Reshaping a minibinder against a flavin reductase family protein

The surface covered by this binder is mostly strands and loops, with hydrophobic side chains lying among charged residues and exposed backbone. It belongs to a flavin reductase family protein from Xianfuyuplasma coldseepsis, and the 88-residue minibinder meets it with two helices. All structures and outcomes here are model predictions, with no experimental testing behind them.

Target sequence: MLNQLAKGAFLTTKKGRRINTMTIAWGGIHIIWGKPVYAIYVRYSRETYNYLKYTDEFTISVPKFGTMKKELAYCGTKSARETDKIKDLDLTLVKGRKVETPVIQQCELHYECKIIYRQALEPNAIMEQVKDRYYPNNNFHMVYYGEIIDTYQIEGEE

Starting binder: GDEEDEDDEELEERIEALSQQYQQASSVALAAAQVLLELLDRAERSGGDDDDSKEVVKELENRIDLIYRFLHSMLIQFNREMRELRQQ

This is the structural model for those sequences.
């Protein structure tokens, strides 16, 4: 239940010139290996999973709490293969300060991350009740730990 | 030598202490945010569309936002202190 992103945030990835964003609600920040790490969980079915095969970067953009609800809902349900979410929502991309992957300017908090660990969840390591509830069709998550190499606040939209 | 090993052990202890301080403080802030999220959920379910109910929801949202901004500021401070330790 405890989640640093209880109402969601935007996970943005880049593959060449193409930019993709999706809504995430799972994950958070912890310290491991003496580093601040943003842990993310991405299902195999999400286009972001395909992008992450070609990059070791991602960004997290967090809107001011209680704002951007329509945008979060849209990016949580629409596939990049079906639509251009950035254009549809008029999101403003700003180049990252330390990474090539952009951040979403309308958001308040930003984390620029470099992946230092990735691992598919092992199906046999998941308790059966959890697996039955969350993975009935074997659409498991990949886990990524992104070292937070820069983070900052921008005055977001109200 | 032995002095270098002792310096490495001392640095590692200081890194662990700093990491533990950050994790403890962030856990307290997250717990406070969780309480506010529960209050927000109750307010949204039991409130009407009147101005008083909307004001309560907005105040709770603002308090949660302040906690998230505080957590971010703590991360900034932690990164600064960690960088300073590793440059010594």
């Amino acid at each position: 239940m405890l989640n640093q992103l209880a109402k969601g945030a935007f996970l943005t990835t880049k593959k060449g010139r193409r930019i993709n964003t999706m809504t995430i609600a799972w994950g958070g920040i912890h310290i491991i290996w003496g580093k601040p790490v943003y842990a993310i969980y991405v299902r195999y079915s999400r286009e972001t999973y395909n992008y992450l095969k070609y990059t070791d970067e991602f960004t997290i953009s967090v809107p001011k709490f209680g704002t951007m609800k329509k945008e979060l809902a849209y990016c949580g349900t629409k596939s990049a293969r079906e639509t251009d979410k950035i254009k549809d929502l008029d999101l403003t991309l700003v180049k990252g300060r330390k990474v090539e992957t952009p951040v979403i300017q309308q958001c308040e908090l930003h984390y620029e991350c470099k992946i230092i660990y990735r691992q598919a969840l092992e199906p046999n390591a998941i308790m059966e009740q959890v697996k039955d509830r969350y993975y009935p069709n074997n659409n498991f998550h990949m886990v990524y730990y992104g070292e937070i190499i820069d983070t900052y606040q921008i005055e977001g939209e109200e | 030598g032995d002095e270098e090993d002792e310096d490495d052990e001392e640095l590692e202890e200081r890194i662990e202490a700093l990491s533990q301080q950050y994790q403890q403080a962030s856990s307290v802030a997250l717990a406070a945010a969780q309480v506010l999220l529960e209050l927000l959920d109750r307010a949204e379910r039991s409130g009407g569309d009147d101005d008083d109910s909307k004001e309560v929801v907005k105040e709770l949202e603002n308090r949660i936002d302040l906690i998230y901004r505080f957590l971010h500021s703590m991360l900034i401070q932690f990164n600064r202190e960690m960088r300073e330790l590793r440059q010594q």

Each trial mutates the working design, meaning the best so far, and is compared with it.

Is L30E+L75V+F78Y a stronger binder than the starting design? Yes, it is predicted to be much stronger. On the binder's first helix, Leu30 lay against target Leu2 and Gln4, whereas Glu30 forms a salt bridge with target Lys7 and a hydrogen bond to the Ile29 backbone. On the second helix, the smaller Val75 exchanges target Tyr111 for Ile29. Tyr78 keeps the old phenylalanine's contacts with target Ile31 and Pro36 and adds a hydrogen bond to the Gly34 backbone.

The binder also shifts, and its Tyr68 now bonds to the backbone of target Lys7. These polar links plausibly help, though no mutation can take individual credit. All three enter the working design.

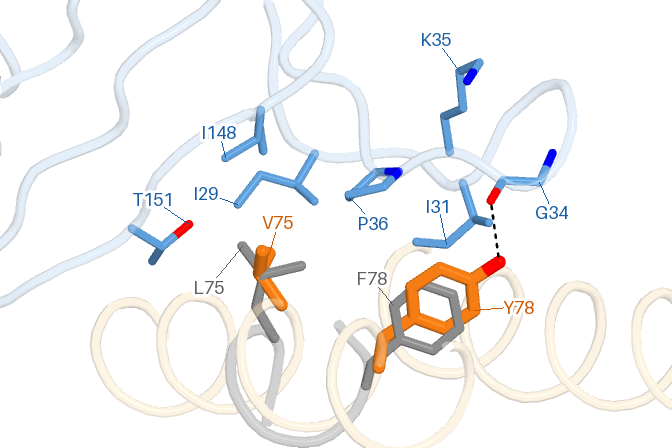
L75V and F78Y near target Ile29, Ile31, Pro36 and Thr151, with old side chains in gray, new ones in orange and target residues in blue. Only one of the repeated predictions is pictured each time, with dashes for its possible hydrogen bonds; the text goes by what most predictions agree on, which may be fewer bonds.

Does Q34F+E44Y+Y78E compromise binding? Yes, severely, according to the prediction. Binder Gln34 and Glu44, on the first helix, only grazed the target, while Glu78 replaces a ring that rested on target Ile31 and Pro36. A charge probably suits that hydrophobic spot poorly, but the variant cannot be placed reliably, so its contacts are unknown. The working design stays.

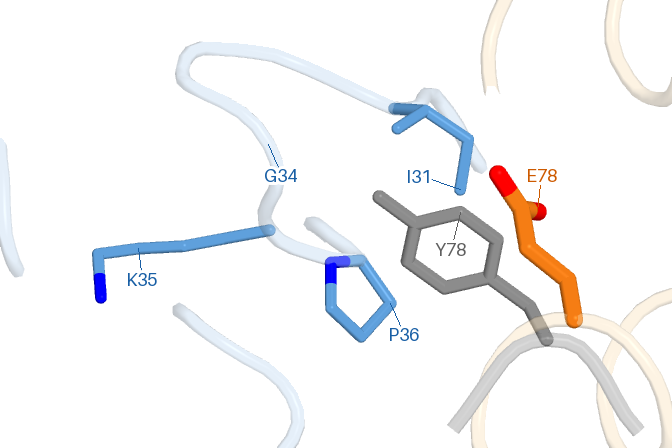
Y78E laid onto the earlier design's pose, beside target Ile31, Gly34, Lys35 and Pro36.

What effect does H72F have on binding? A favourable one: predicted binding improves. Binder His72, on the second helix, sat against target Leu109, Tyr111, Thr151 and Tyr152. Phe72 keeps these neighbours and adds Gln153, while giving up a hydrogen bond to the Tyr152 backbone. Binder Leu71 also gains contact with target Ile29. A nonpolar ring seems to suit this largely hydrophobic site better, and H72F joins the working design.

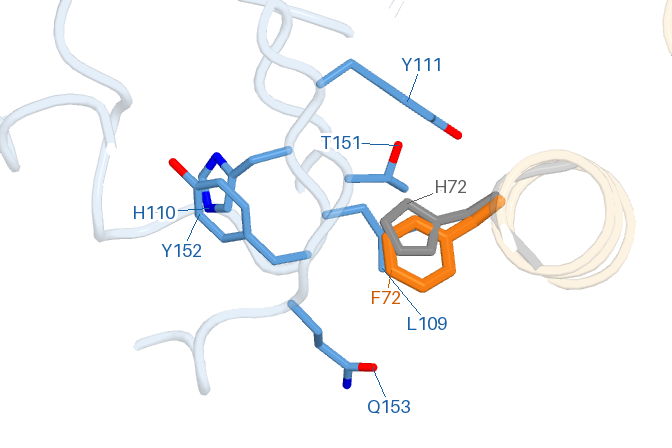
H72F among target Leu109, Tyr111, Thr151, Tyr152 and Gln153.

Does Q23S bind more strongly than the working design? No, the two are predicted to be about equivalent. Glutamine and serine both touch target Ile31 from the first helix, suggesting that the longer side chain adds little. The working design keeps Gln23.

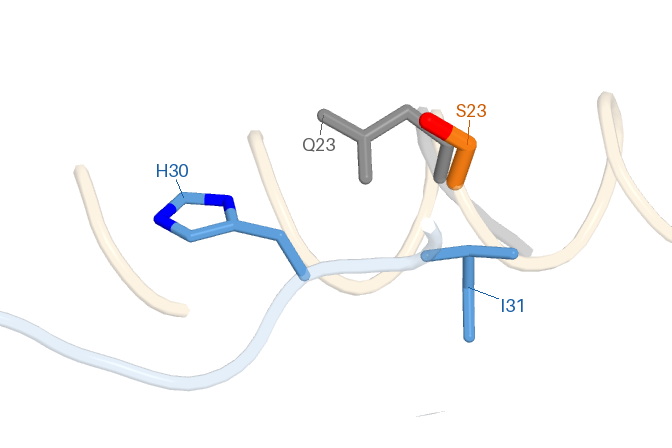
Q23S beside target His30 and Ile31.

Is binding compromised by D65N? Yes, it is predicted to fall sharply. Binder Asp65, on the second helix, forms a salt bridge with target Lys64 and a hydrogen bond to the Phe65 backbone. Asparagine has nearly the same shape and keeps the hydrogen bond, but loses the salt bridge. The missing charge is the likely cause, and Asp65 stays.

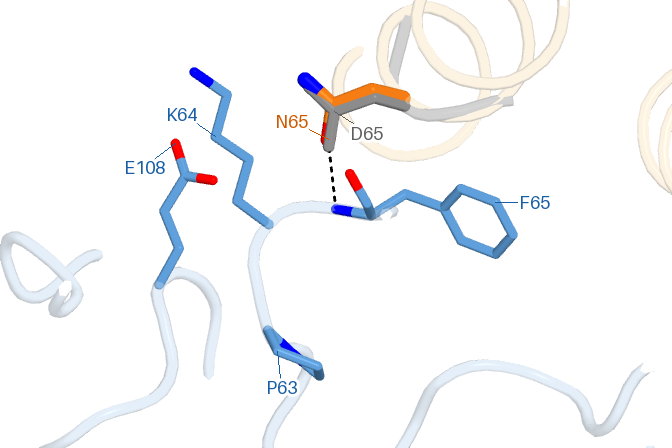
D65N near target Pro63, Lys64, Phe65 and Glu108.

How does Y68L affect binding? Very unfavourably, in the model. From the second helix, binder Tyr68 touches target Phe65 and Lys7 and bonds to the lysine's backbone. Leucine, shorter and without a hydroxyl, retains only Phe65, and the salt bridge from binder Glu30 to Lys7 disappears too. Tyrosine apparently helps secure this target loop, and it is retained.

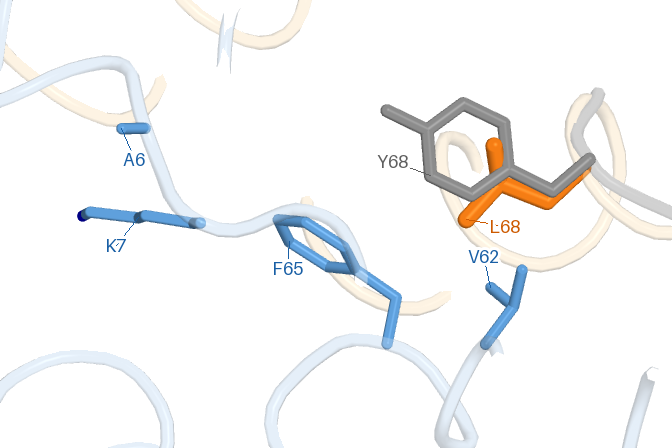
Y68L beside target Ala6, Lys7, Val62 and Phe65.

Is S19Y a stronger binder than the working design? No, it is predicted to be weaker. Binder Ser19, on the first helix, only brushes target Ile31 and Gly34. Tyrosine settles against both, but binder Tyr22 and Gln23 lose their hold on Ile31. The bulky ring may simply displace useful neighbours, and it is not kept.

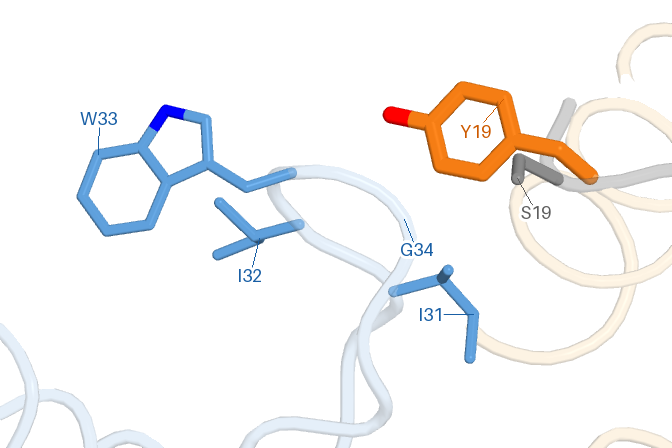
S19Y alongside target Ile31, Ile32, Trp33 and Gly34.

Does R42A+D65N+Y68L compromise binding? Yes, predicted binding drops. Binder position 42, on the first helix, has no lasting target contact as either residue. Asn65 and Leu68 again give up the links to target Lys64 and Lys7. The drop is milder than with either alone, which the contacts do not explain. None is carried forward.

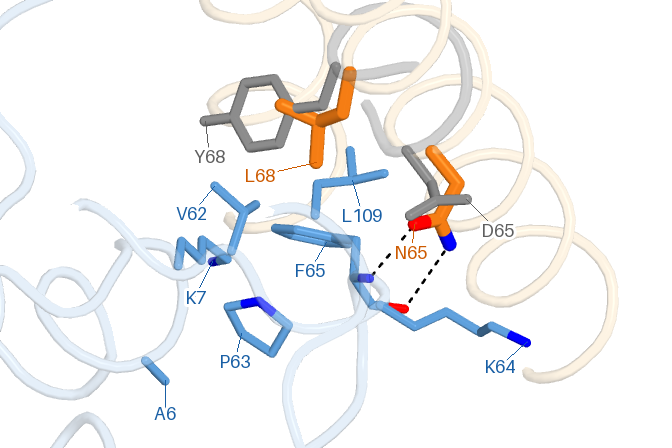
Y68L and D65N near target Lys7, Val62, Lys64 and Phe65.

What does Q23S+L39Q+I76K do to binding? The predicted effect is unfavourable. Binder Ser23 still touches target Ile31, and position 39 on the first helix stays off the interface. On the second helix, Ile76 rested against target Thr151, which lysine hardly reaches. Since Q23S alone was neutral, suspicion falls on the other two mutations, but this trial cannot separate them. The working design stands.

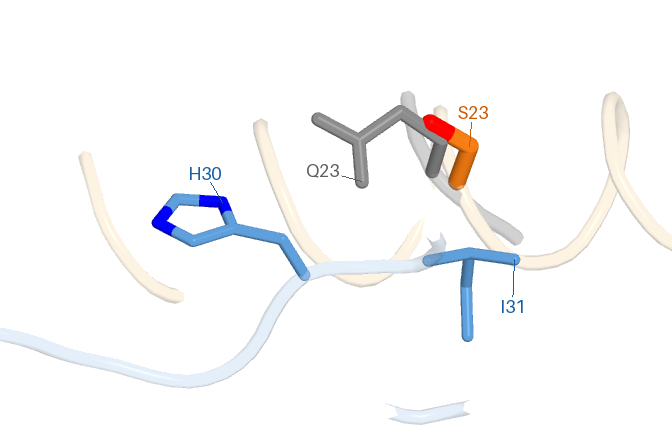
Q23S next to target His30 and Ile31.

Does Q23S+D65N+I76K bind more strongly than the working design? No, far more weakly, by prediction. Binder Ser23 keeps target Ile31, but Asn65 loses the Lys64 salt bridge and Lys76 loosens contact with Thr151. Binder Asn79 gains contacts with target Pro36 and Ile148, apparently without compensating. D65N alone could account for a loss this large, and nothing is kept.

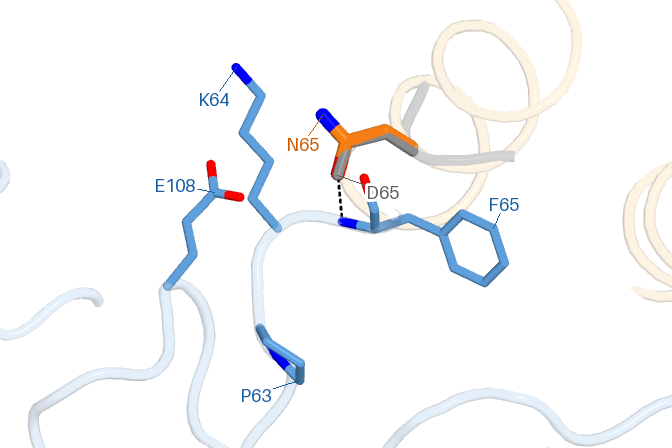
D65N with target Lys64, Phe65 and Glu108 nearby.

Is binding compromised by E59R+D65N+I76K? Yes, the predicted loss is large. The charge reversal at binder position 59, on the second helix, makes no stable target contact. Asn65 touches target Lys64 without a salt bridge, and Lys76 only skims Thr151. Binder Glu30 and Tyr68 also let go of target Lys7. Proximity to Lys64 seems no substitute for charge pairing, and the working design is unchanged.

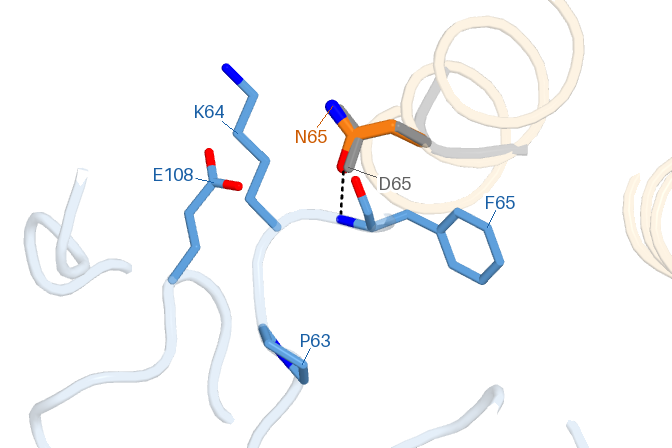
D65N beside the target loop holding Pro63, Lys64 and Phe65.

What is the effect of E30D+Y68F+F72Y? Strongly unfavourable: modelled binding suffers. The shorter binder Asp30 loses the salt bridge to target Lys7 and the bond to the Ile29 backbone. Phe68, lacking a hydroxyl, also releases Lys7. Tyr72 bonds to the target's Gln153 backbone but loses Tyr111. These conservative swaps may disrupt precise geometry, though their shares are unknown. All are discarded.

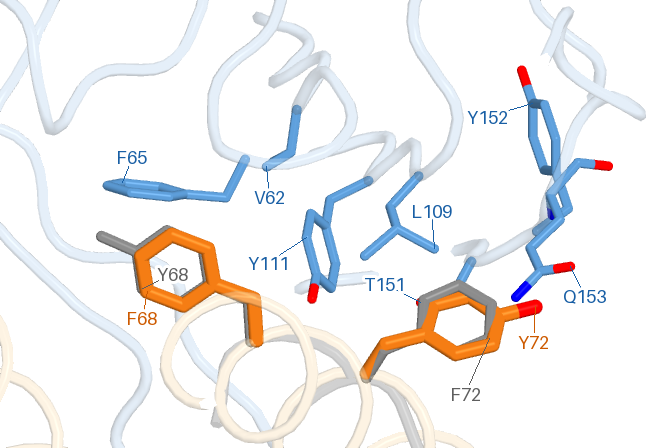
F72Y and Y68F near target Phe65, Leu109, Tyr111 and Gln153.

Is R69K a stronger binder than the working design? No, it is predicted to be about the same. Either residue on the second helix forms a salt bridge with target Glu108. Lysine avoids the arginine's closeness to positively charged target Lys64, but binder Asp65 now lies near the negative Glu108, so the changes may cancel. Arg69 remains.

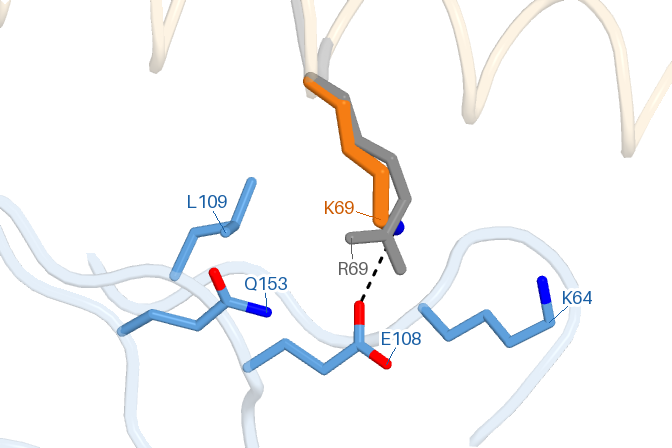
R69K near target Lys64, Glu108, Leu109 and Gln153.

Does L37W+I64E+F72Y compromise binding? Yes, heavily, in the model. Binder Leu37 on the first helix and Ile64 on the second both lay against target Phe65. Neither the bulky tryptophan nor the charged glutamate does, and binder Leu40 loses that ring too. Tyr72 keeps the phenylalanine's contacts, so the broken hydrophobic cluster is the likelier cause. The working design holds.

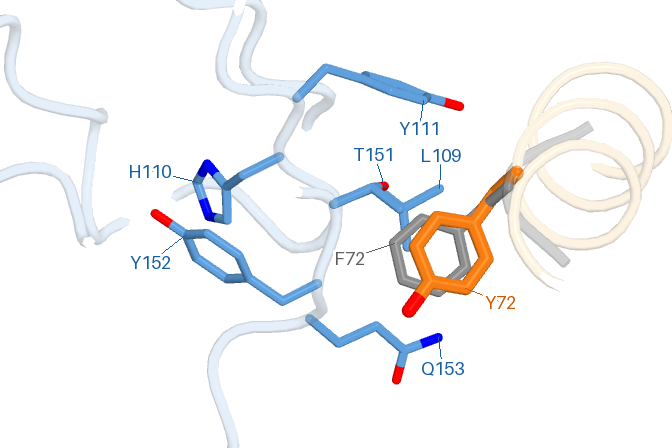
F72Y among target Leu109, Tyr111, Thr151 and Tyr152.

How does S26F+E61D+D65E affect binding? Very unfavourably, the prediction says. On the first helix, Phe26 leans on target Ile29 and Ile31, which serine only grazed. On the second, Asp61 switches its salt bridge from target Lys69 to Lys7, which binder Glu30 loses. Glu65 keeps its charge yet loses both the Lys64 salt bridge and the Phe65 backbone bond, hinting that length matters too. None is adopted.

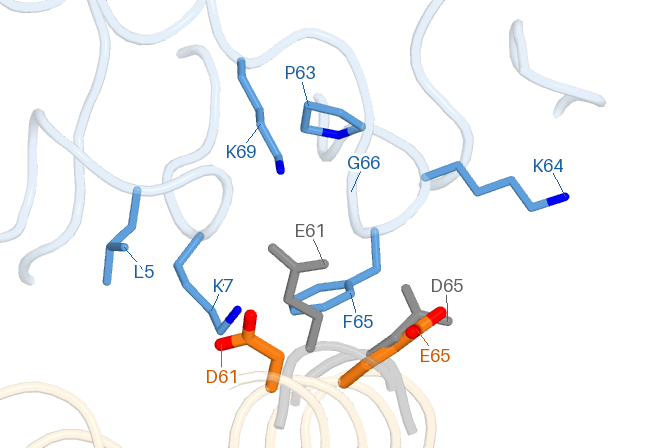
E61D and D65E near target Lys7, Lys64, Phe65 and Lys69.

Does R42A+D65A+F72L bind more strongly than the working design? No, it is predicted to be much weaker. Binder Ala42 stays off the interface, while Ala65 loses the polar links to target Lys64 and Phe65. Leu72 keeps most of the ring's neighbours but loses target Gln153 and the backbone bond to Tyr111. Either interface mutation could contribute, and the variant is set aside.

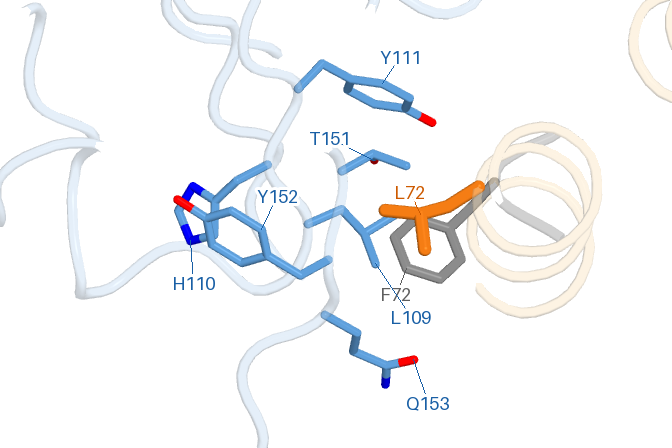
F72L beside target Leu109, Tyr111, Thr151 and Tyr152.

Is binding compromised by E30Y+R45H+I76T? Yes, predicted binding falls steeply. Binder Tyr30 still bonds to the target's Ile29 backbone but cannot form a salt bridge with Lys7, and binder Tyr68 loses that lysine as well. His45, on the first helix, gives up a faint contact with target Met1, while Thr76 hydrogen-bonds to target Thr151. Releasing Lys7 plausibly outweighs the new bond, and none of these mutations is kept.

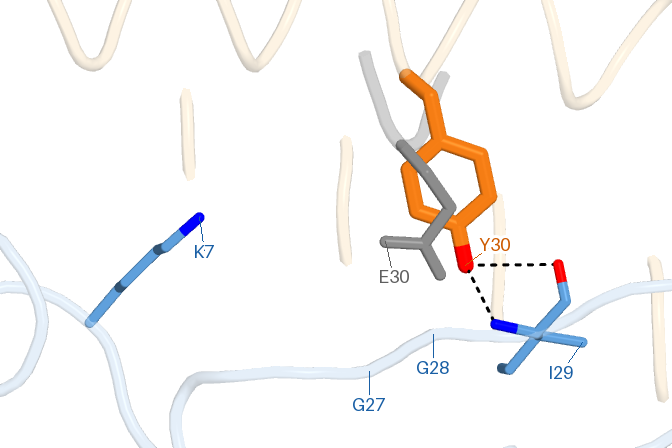
E30Y near target Lys7, Gly27, Gly28 and Ile29.

The best design overall is L30E+H72F+L75V+F78Y, with a confidently modelled interface and predicted binding far stronger than the starting design's.

Final binder: GDEEDEDDEELEERIEALSQQYQQASSVAEAAAQVLLELLDRAERSGGDDDDSKEVVKELENRIDLIYRFLFSMVIQYNREMRELRQQ

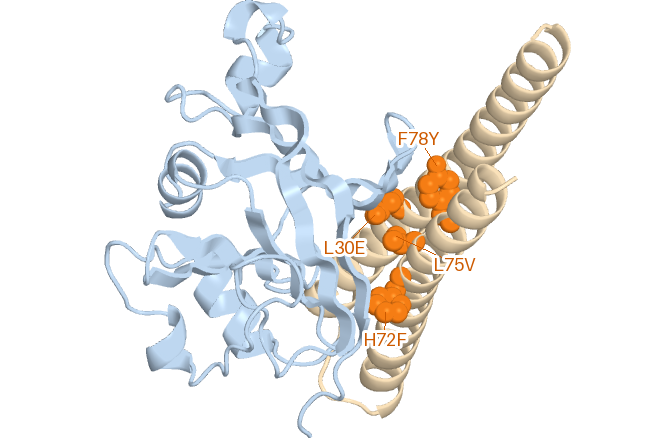
The whole final complex, with the target in pale blue, the binder in pale orange and side chains that differ from the start as orange spheres.

For this target, the predictions favour hydrophobic contact framed by well-placed polar groups. Single mutations give the clearest evidence: the binder does best with phenylalanine at 72 against target Leu109, Tyr111 and Tyr152, aspartate at 65 paired with target Lys64, and tyrosine at 68 spanning target Lys7 and Phe65. Combined mutations support binder Glu30 opposite target Lys7, Val75 and Tyr78 over the target's Ile29, Ile31 and Pro36 patch, and aliphatic residues at binder positions 37 and 64 around target Phe65.

Binder position 23 tolerates serine, and 69 accepts either arginine or lysine. The predictions argue against removing the charge at 65, losing the hold on target Lys7 or crowding position 19 with a large ring and, less certainly, against placing charges at binder positions 64, 76 and 78.